User: The target is a DUF3006 domain-containing protein from Duganella, possibly just one domain of it, and the binder is an antibody Fv. What is the binding site like?

Target sequence: MKMTIVTDDQGEILGAIPGDTVPEHVILKEFQSHVVDVADDTGAITDGEQLKKRLQEALQAQHGKQ

Starting Fv: VH: EVQLVQSGAEVKKPGASVKVSCKASGYTFTNYLIHWVRQAPGQGLEWIGGIFPTSGKAFYRRKFQGRVTMTADTSTSTVYMELSSLRSEDTAVYYCARVDLNHLTVFAYWGQGTLVTVSS VL: DVQVTQSPSSLSASVGDRVTITCRSSQSLTDDDGINSLSWYLHKPGKAPQLLIYEASNRASGVPDRFSGSGSGTDFTLTISSLQPEDFATYYCQQSSSDPLTFGQGTKVEIK

Folding the sequences together gives this model.
């Protein structure tokens, strides 16, 4: 599934929302967005540590493709 | 069935602090930002700031910077807003609001409001 | 700060009337992709605000067809095609193209 990860300018994950949201809403100037592919069950994860780990892995995988 | 349930009304003296809670249910708590908006008597709506529940990272309107702290507790699906150094002009109804799908700043679901009265 | 100003500040109307409210922004709310970062809310005393319209013209889920939004740039309009008893409320526009997020001063729609 697609998720949009929002980070600060240091790459720290601030949050994620389901879908491929374009950051036209980046009115909070220091935030960046990244659309990533994650496992289909990621949107149902309620454990904050498990979710953060999954999102970090997805960002790393995307970065490695560059 | 998305619900945001806020804590009850508060009466405070000038100089005190207030902490308002907002408990979320009916959705995945970490997938959506929560913002805070207030309305003083006879006035319009005023945005205070917001928080990413996943990280607990908050961002504030400049006029509240230094007086407001927002936190999130993922284990209880609850966000808090604490406003310090209260003044009479802080008397207002305070709302938490969750963003709509695919949005960071469109407020689709709102709590019932919490009246905070600051009086000498 | 981007200011949004509503007109009129209040109006009196009857059930069945067509109501038009305008929102004017101090700068354009339209981005390079043509997206208008303007939302409309309905607010009744003692109740939470309710999202009606986002991106100037998109109705939020569950909002009746009698509500429509239009406009671009600096000028936006909310229209209620046939006012119903539950529509007597205060209406706010909100811009989200620039920090801080700002709301209009409100338009109170009252029963005549």
């Amino acid at each position: 599934m697609k998720m949009t990860i929002v980070t600060d300018d240091q790459g720290e994950i601030l949050g994620a929302i389901p879908g491929d949201t374009v950051p036209e809403h980046v009115i909070l100037k220091e935030f960046q967005s990244h659309v990533v592919d994650v496992a289909d069950d990621t949107g149902a994860i309620t454990d904050g540590e498990q979710l953060k780990k999954r999102l970090q892995e997805a960002l790393q995988a995307q970065h490695g493709k560059q | 069935e998305v619900q945001l349930v806020q804590s009850g009304a508060e009466v405070k003296k000038p100089g005190a602090s207030v902490k308002v809670s907002c408990k979320a249910s009916g959705y995945t708590f970490t997938n959506y930002l929560i913002h805070w908006v207030r309305q003083a008597p006879g006035q319009g709506l005023e945005w205070i700031g917001g928080i990413f529940p996943t990280s607990g990272k908050a961002f504030y309107r400049r006029k509240f910077q230094g007086r407001v702290t927002m936190t999130a507790d993922t284990s209880t699906s609850t966000v808090y807003m604490e406003l310090s150094s209260l003044r009479s002009e802080d008397t207002a109804v305070y709302y938490c609001a969750r963003v709509d799908l695919n949005h960071l700043t469109v407020f689709a679901y709102w709590g019932q409001g919490t009246l905070v009265t600051v009086s000498s | 700060d981007v200011q949004v100003t509503q007109s009129p500040s209040s109006l009196s109307a009857s059930v069945g009337d067509r109501v038009t409210i305008t929102c004017r922004s101090s700068q354009s709310l339209t981005d390079d992709d043509g997206i208008n970062s303007l939302s409309w809310y309905l607010h009744k005393p003692g109740k939470a605000p309710q999202l009606l319209i986002y991106e100037a013209s998109n109705r939020a889920s569950g909002v009746p067809d009698r509500f429509s939004g239009s406009g671009s740039g600096t000028d936006f309009t909310l229209t209620i095609s046939s006012l119903q008893p539950e529509d007597f409320a205060t209406y706010y526009c909100q811009q989200s193209s620039s920090d801080p997020l700002t709301f209009g001063q409100g338009t109170k729609v009252e029963i005549k």

Reply: The site is largely hydrophobic. It includes strand residues V6 and L14 to P18, a more polar loop from G19 to E24, the nonpolar I27, L28 and F31, and helical residues such as G43, G48, L51 and K52. The heavy chain (HC) makes most of the starting contacts, and the light chain (LC) few. Numbering is sequential along each chain, and residues with no chain label belong to the target. All complexes here are computed models, so the outcomes are predictions, not measurements. Each step makes replacements in the template, the best design so far.

User: What does HC F52L do?

Reply: It is predicted to be deleterious. HC F52, in CDR-H2, rests against target V6, L14 and F31. The variant cannot be placed reliably, so its contacts are unknown, but leucine may cover this hydrophobic patch less well than a broad aromatic ring.

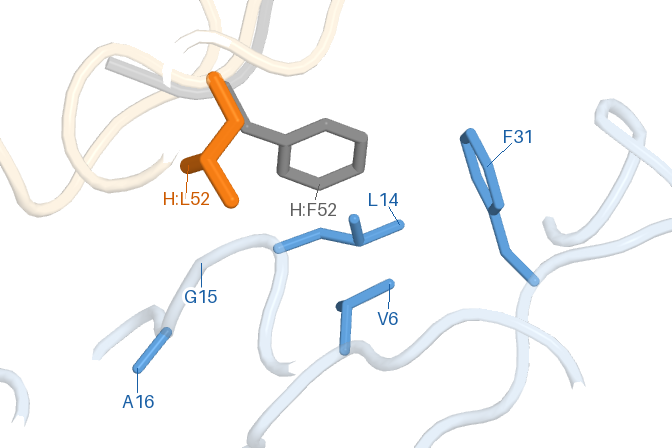
HC F52L is overlaid on the template's pose near target V6, L14 and F31, with the old side chain gray, the new one orange and target residues blue. Only one of the repeated predictions is pictured each time, with dashes for its possible hydrogen bonds; some don't hold up in repeat predictions, and the text doesn't count them.

User: What about HC T54L?

Reply: This replacement is predicted to be beneficial, and it enters the template. The threonine in CDR-H2 lies against target G15 alone. Leucine keeps that contact and reaches G48, L51 and K52, while HC L33 gains contact with I17. The longer nonpolar side chain probably fills space between strand and helix.

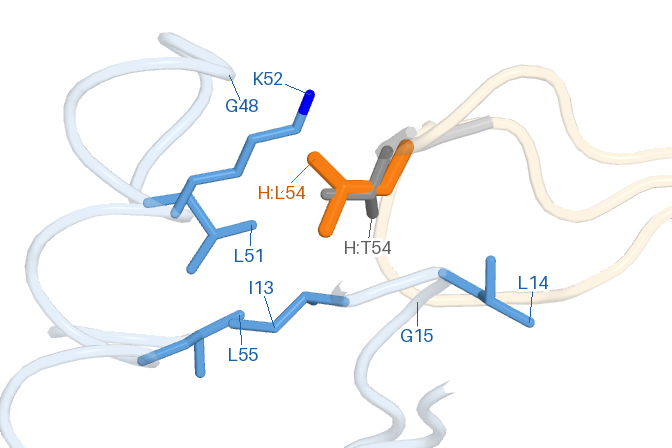
HC T54L is shown with target G15, G48, L51 and K52.

User: How does HC S55I/LC S97E fare?

Reply: It is far inferior by the score. HC S55 sits against target L14 and hydrogen-bonds to its backbone. Isoleucine loses those bonds and meets I13 and K52 instead, and HC T28 and HC N31 lose their bonds to G43. LC E97 forms a salt bridge with K29, where serine only grazed V26. The lost hydrogen bonds are a plausible cause, though this step does not separate the replacements.

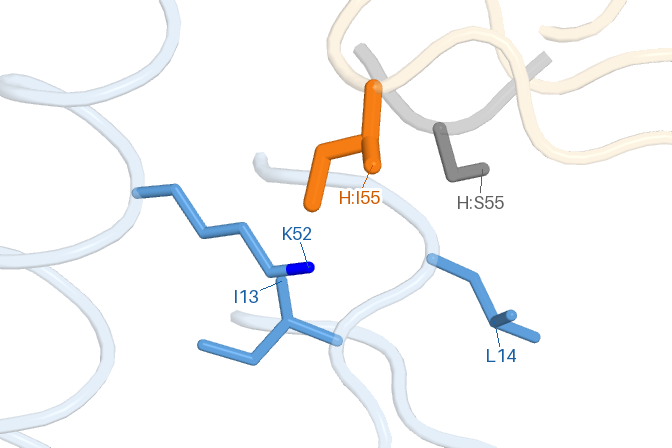
HC S55I appears beside target I13, L14 and K52.

User: And HC N102Y, in CDR-H3?

Reply: It is predicted to be deleterious. The asparagine lightly brushes target I17 to T21 and P23. Tyrosine settles against P18, but HC N31 and HC Y32 lose their own contacts with that proline, and HC L33 leaves I17. The large ring may crowd out its neighbors.

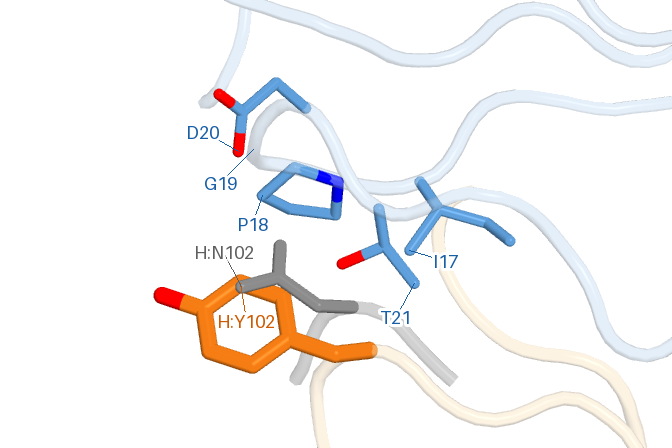
HC N102Y is drawn with target I17 to T21.

User: What happens with LC D31R?

Reply: The replacement is predicted to be neutral, so the template stays. Aspartate in CDR-L1 scarcely reaches target P23, whereas arginine lies against H25, and the contact of HC L33 with I17 goes. Charge seems to matter little at this peripheral position.

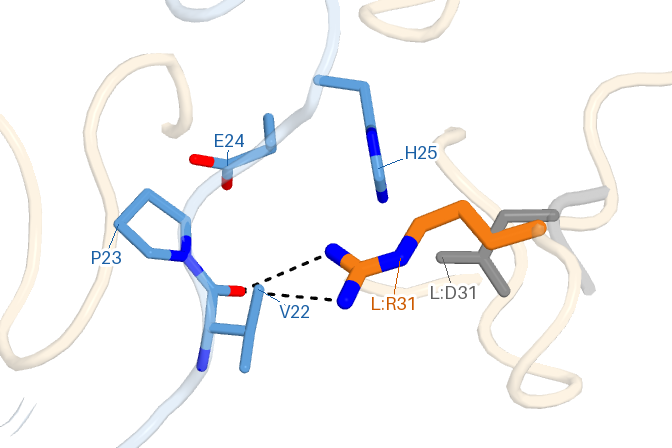
LC D31R is shown near target P23, E24 and H25.

User: What of HC N102L/LC L101M?

Reply: The pair is inferior by the score. HC L102 turns glancing contacts into closer ones with target I17, G19 and T21. LC M101 reaches I27, where the template's leucine has no stable contact, and HC L33 loses I17. A hydrophobic residue may suit the polar loop poorly, but either replacement could be responsible.

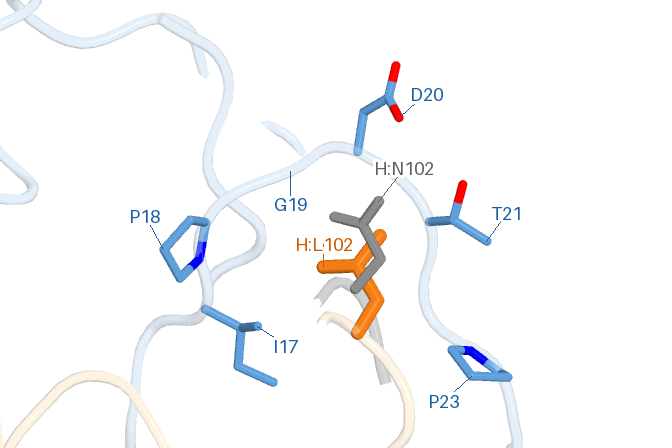
HC N102L appears with target I17, G19 and T21.

User: And HC N102V on its own?

Reply: It is predicted to be deleterious. Valine contacts target T21, but HC N31 loses its bond to G43, HC Y32 leaves P18 and HC L33 leaves I17. Together with the tyrosine and leucine variants, this suggests that hydrophobic bulk here unsettles the neighboring CDR-H1.

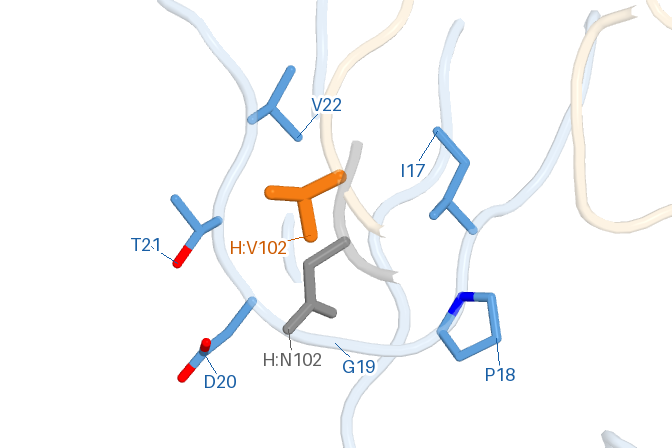
HC N102V is shown along target I17 to V22.

User: What does HC L101V do?

Reply: It is level with the template by the score and is not kept. Leucine rests on target P18, which the shorter valine only skims, while HC N102 gains a backbone hydrogen bond with P18. The loss and gain may offset each other.

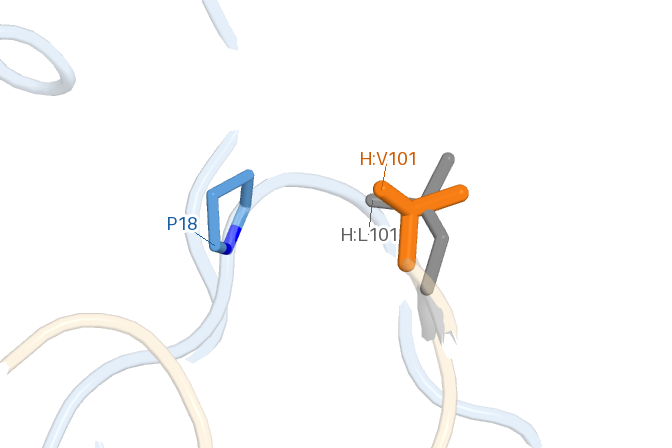
HC L101V is drawn beside target P18.

User: How about HC T105Y/LC E55F?

Reply: This step is predicted to be deleterious. HC Y105 contacts target I27, as the threonine does. LC F55 removes a negative charge near E24 but finds no lasting contact. LC D99 gains L28, yet HC L54 loses L51 and K52, and HC L33 loses I17. Those losses may outweigh any relief from repulsion, with neither replacement singled out.

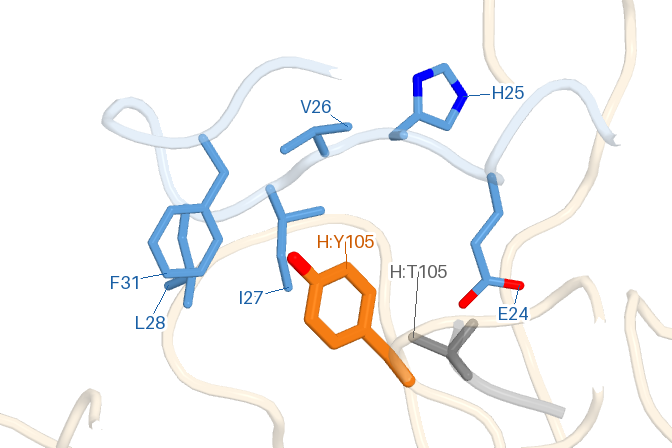
HC T105Y is shown with target E24 to L28 and F31.

User: What is the outcome for HC F52N?

Reply: It is far inferior by the score. The ring that covers target V6, L14 and F31 is gone, and no trustworthy arrangement of the complex emerges. Asparagine is both smaller and polar, which may explain why it costs more than leucine on this nonpolar patch.

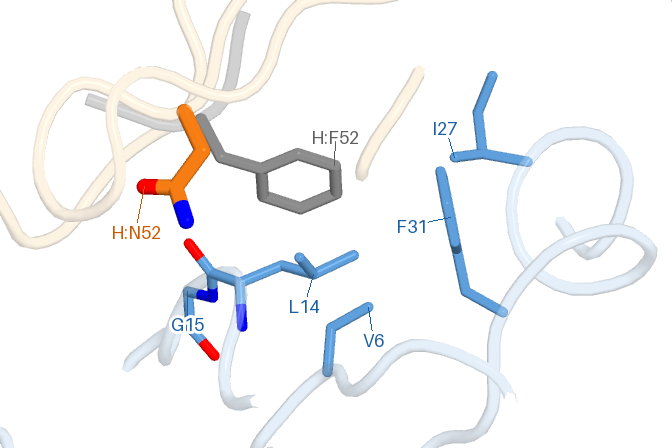
HC F52N is overlaid on the template's pose near target V6, L14 and F31.

User: And HC N31L, in CDR-H1?

Reply: It is superior by the score and joins HC T54L in the template. Asparagine touches target P18 and hydrogen-bonds to the G43 backbone. Leucine gives up that bond but nestles among M3, A16, P18, G43 and L51. Backbone hydrogen bonds also form from HC Y32 to A16 and from HC N102 to P18, and HC F52 adds G15. Filling this mostly nonpolar pocket appears to seat the surrounding loops more closely.

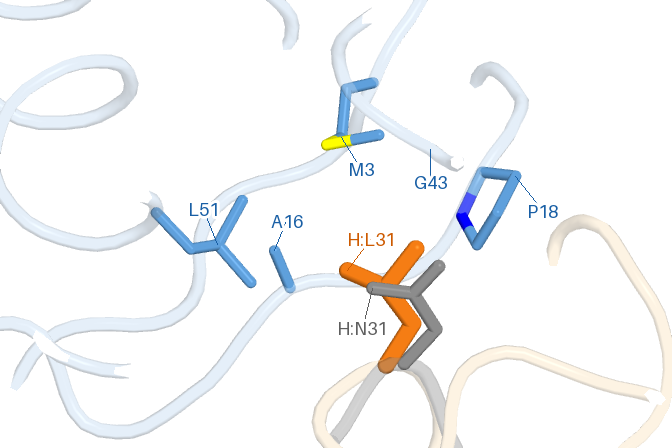
HC N31L appears among target M3, A16, P18, G43 and L51.

User: What does HC F52M/LC E55L give?

Reply: The pair is predicted to be deleterious. HC M52 keeps target V6, L14 and F31 and trades G15 for L28, while LC position 55 has no stable contact before or after. HC F59 gains I27, but HC Y32 loses I17 and its bond to A16, and HC N102 loses G19. This fits a preference for the rigid phenylalanine ring, although the methionine is not tested alone.

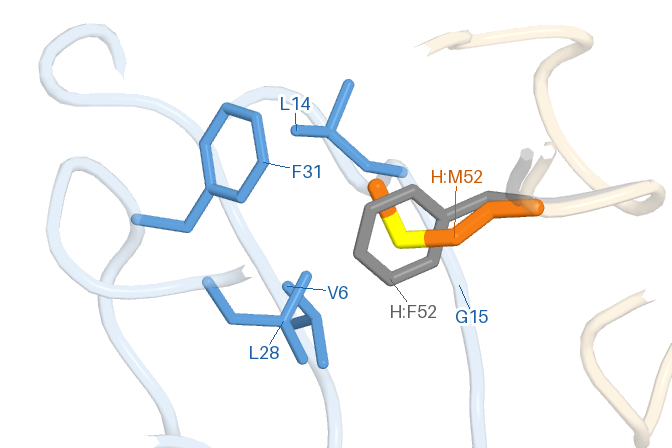
HC F52M is shown with target V6, L14, G15, L28 and F31.

User: How does HC L54Y/S55D do?

Reply: It is predicted to be strongly deleterious. In the template, HC L54 spans target G15 and the helix, and HC S55 bonds to the L14 backbone. The variant's placement is too uncertain to give contacts. Tyrosine may be too large for the space, aspartate may be costly to bury against the strand, or both.

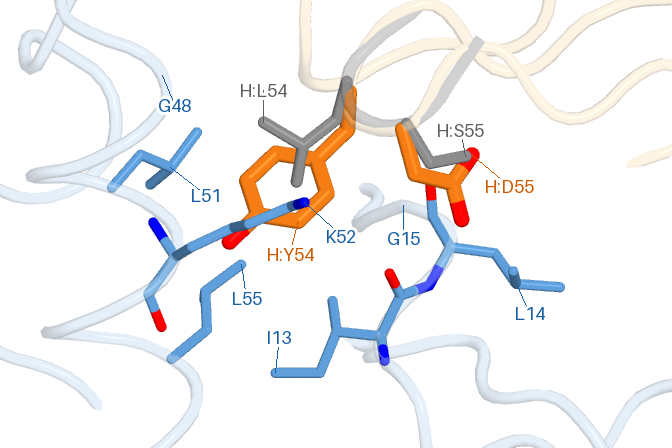
HC L54Y/S55D is overlaid on the template's pose near target L14, G15, L51 and K52.

User: And HC S55R?

Reply: It is far inferior by the score. Arginine still touches target L14, makes a salt bridge with E12 and bonds to the I13 backbone, but it loses serine's bonds to L14 and brings positive charge near K52. HC F59 gains I27, while HC Y32 loses A16 and I17 and HC L54 loses L51. Every variant that replaces this serine fares much worse, suggesting that a close approach to the strand needs a small, uncharged residue.

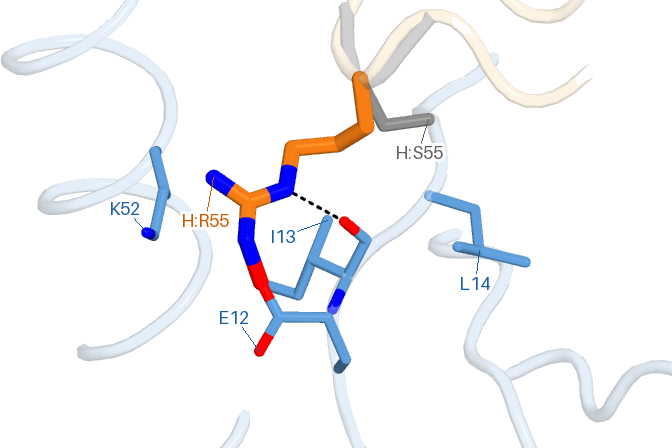
HC S55R is drawn with target E12, I13, L14 and K52.

User: What about HC N102S/LC S97G?

Reply: This step is predicted to be neutral and is not carried forward. In the current template, HC N102 bonds to the backbones of target P18 and D20 and lies against G19 and T21. Serine, also small and polar, preserves all of this. LC G97 gives up only faint contacts with V26 and I27.

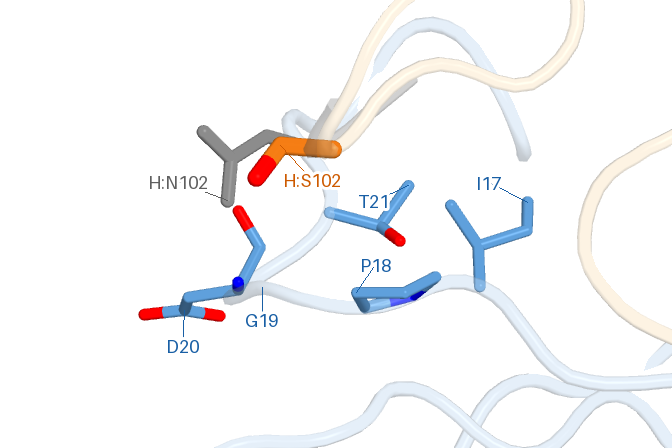
HC N102S appears beside target P18, G19, D20 and T21.

User: What does HC D100F change?

Reply: It is about equal by the score, and the template stands. Aspartate only grazes target I17, and phenylalanine finds no consistent partner. HC L101 loses P18, and HC N102 loses its bonds to P18 and D20. The contacts do not explain why this costs so little.

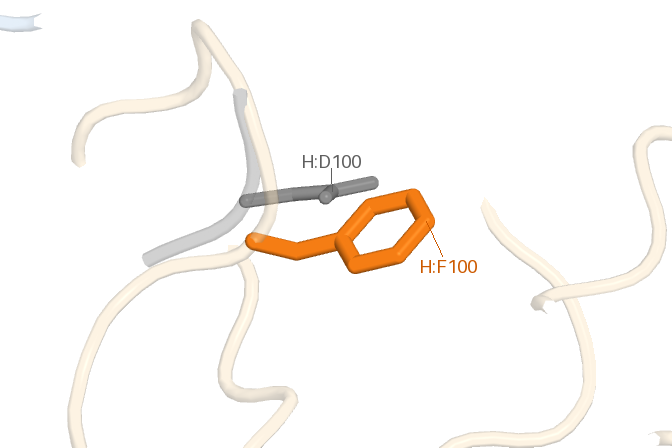
HC D100F is shown with no target residue close enough to draw.

User: How does HC T30L/LC S37Y fare?

Reply: It is predicted to be beneficial, and both replacements enter the template. HC T30 just brushes target I45 and L51, whereas leucine sits against T46 and L51. LC S37 has no stable contact, but tyrosine reaches P23 and E24 and hydrogen-bonds to the P23 backbone. HC L31 loses L51 and HC L54 loses G48. The longer side chains seem to extend the interface at separate edges, though their individual contributions are unknown.

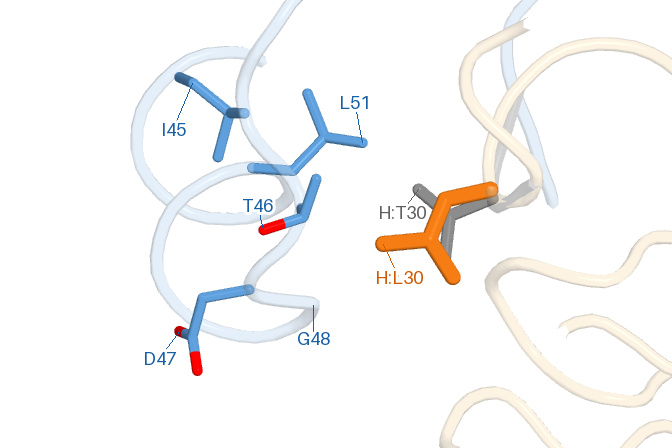
HC T30L is drawn with target I45, T46 and L51.

User: And HC N102G/LC I35S?

Reply: The pair is predicted to be neutral and is not adopted. HC G102 loses asparagine's bonds to target P18 and D20 and merely skims I17 and T21 to P23. LC position 35 has no lasting contact either way. HC L33 also loses I17, HC L101 loses P18 and HC L104 loses its bond to E24. The contacts do not account for this tolerance, but the CDR-H3 bonds may contribute little.

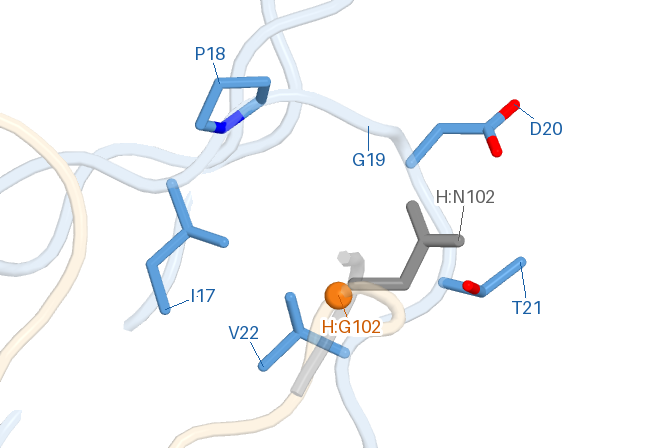
HC N102G is shown along target I17 to V22.

User: Which design is best overall, and what does this target want from a binder?

Reply: The best carries HC T30L/N31L/T54L and LC S37Y. It is far superior to the start by the score, and its interface is modeled with confidence.

Its sequence: VH: EVQLVQSGAEVKKPGASVKVSCKASGYTFLLYLIHWVRQAPGQGLEWIGGIFPLSGKAFYRRKFQGRVTMTADTSTSTVYMELSSLRSEDTAVYYCARVDLNHLTVFAYWGQGTLVTVSS VL: DVQVTQSPSSLSASVGDRVTITCRSSQSLTDDDGINYLSWYLHKPGKAPQLLIYEASNRASGVPDRFSGSGSGTDFTLTISSLQPEDFATYYCQQSSSDPLTFGQGTKVEIK

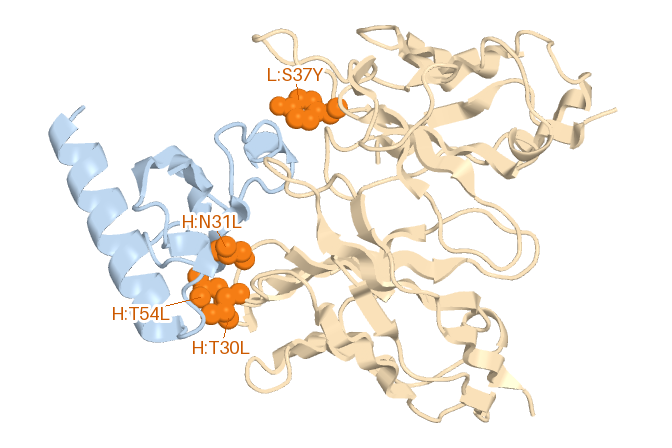
The whole final complex is shown with the target pale blue, the binder pale orange and the side chains that differ from the start as orange spheres.

The predictions favor hydrophobic side chains around a close backbone pairing with the target's strand. Leucine at HC 31, by M3, A16 and P18, and at HC 54, between G15 and the helix bearing L51 and K52, each helps as a single replacement. Phenylalanine is preferred at HC 52 over V6, L14 and F31, and serine at HC 55 against the L14 backbone. HC L30 and LC Y37 are favored as a pair, reaching T46 and L51 on one side and P23 and E24 on the other.

HC 102 appears to accept small or polar residues, while the replacements tried at HC 100, HC 101, LC 31 and LC 35 make little predicted difference. The predictions disfavor hydrophobic bulk at HC 102, removing the ring at HC 52, and larger or charged residues at HC 55, even when a new salt bridge comes with them.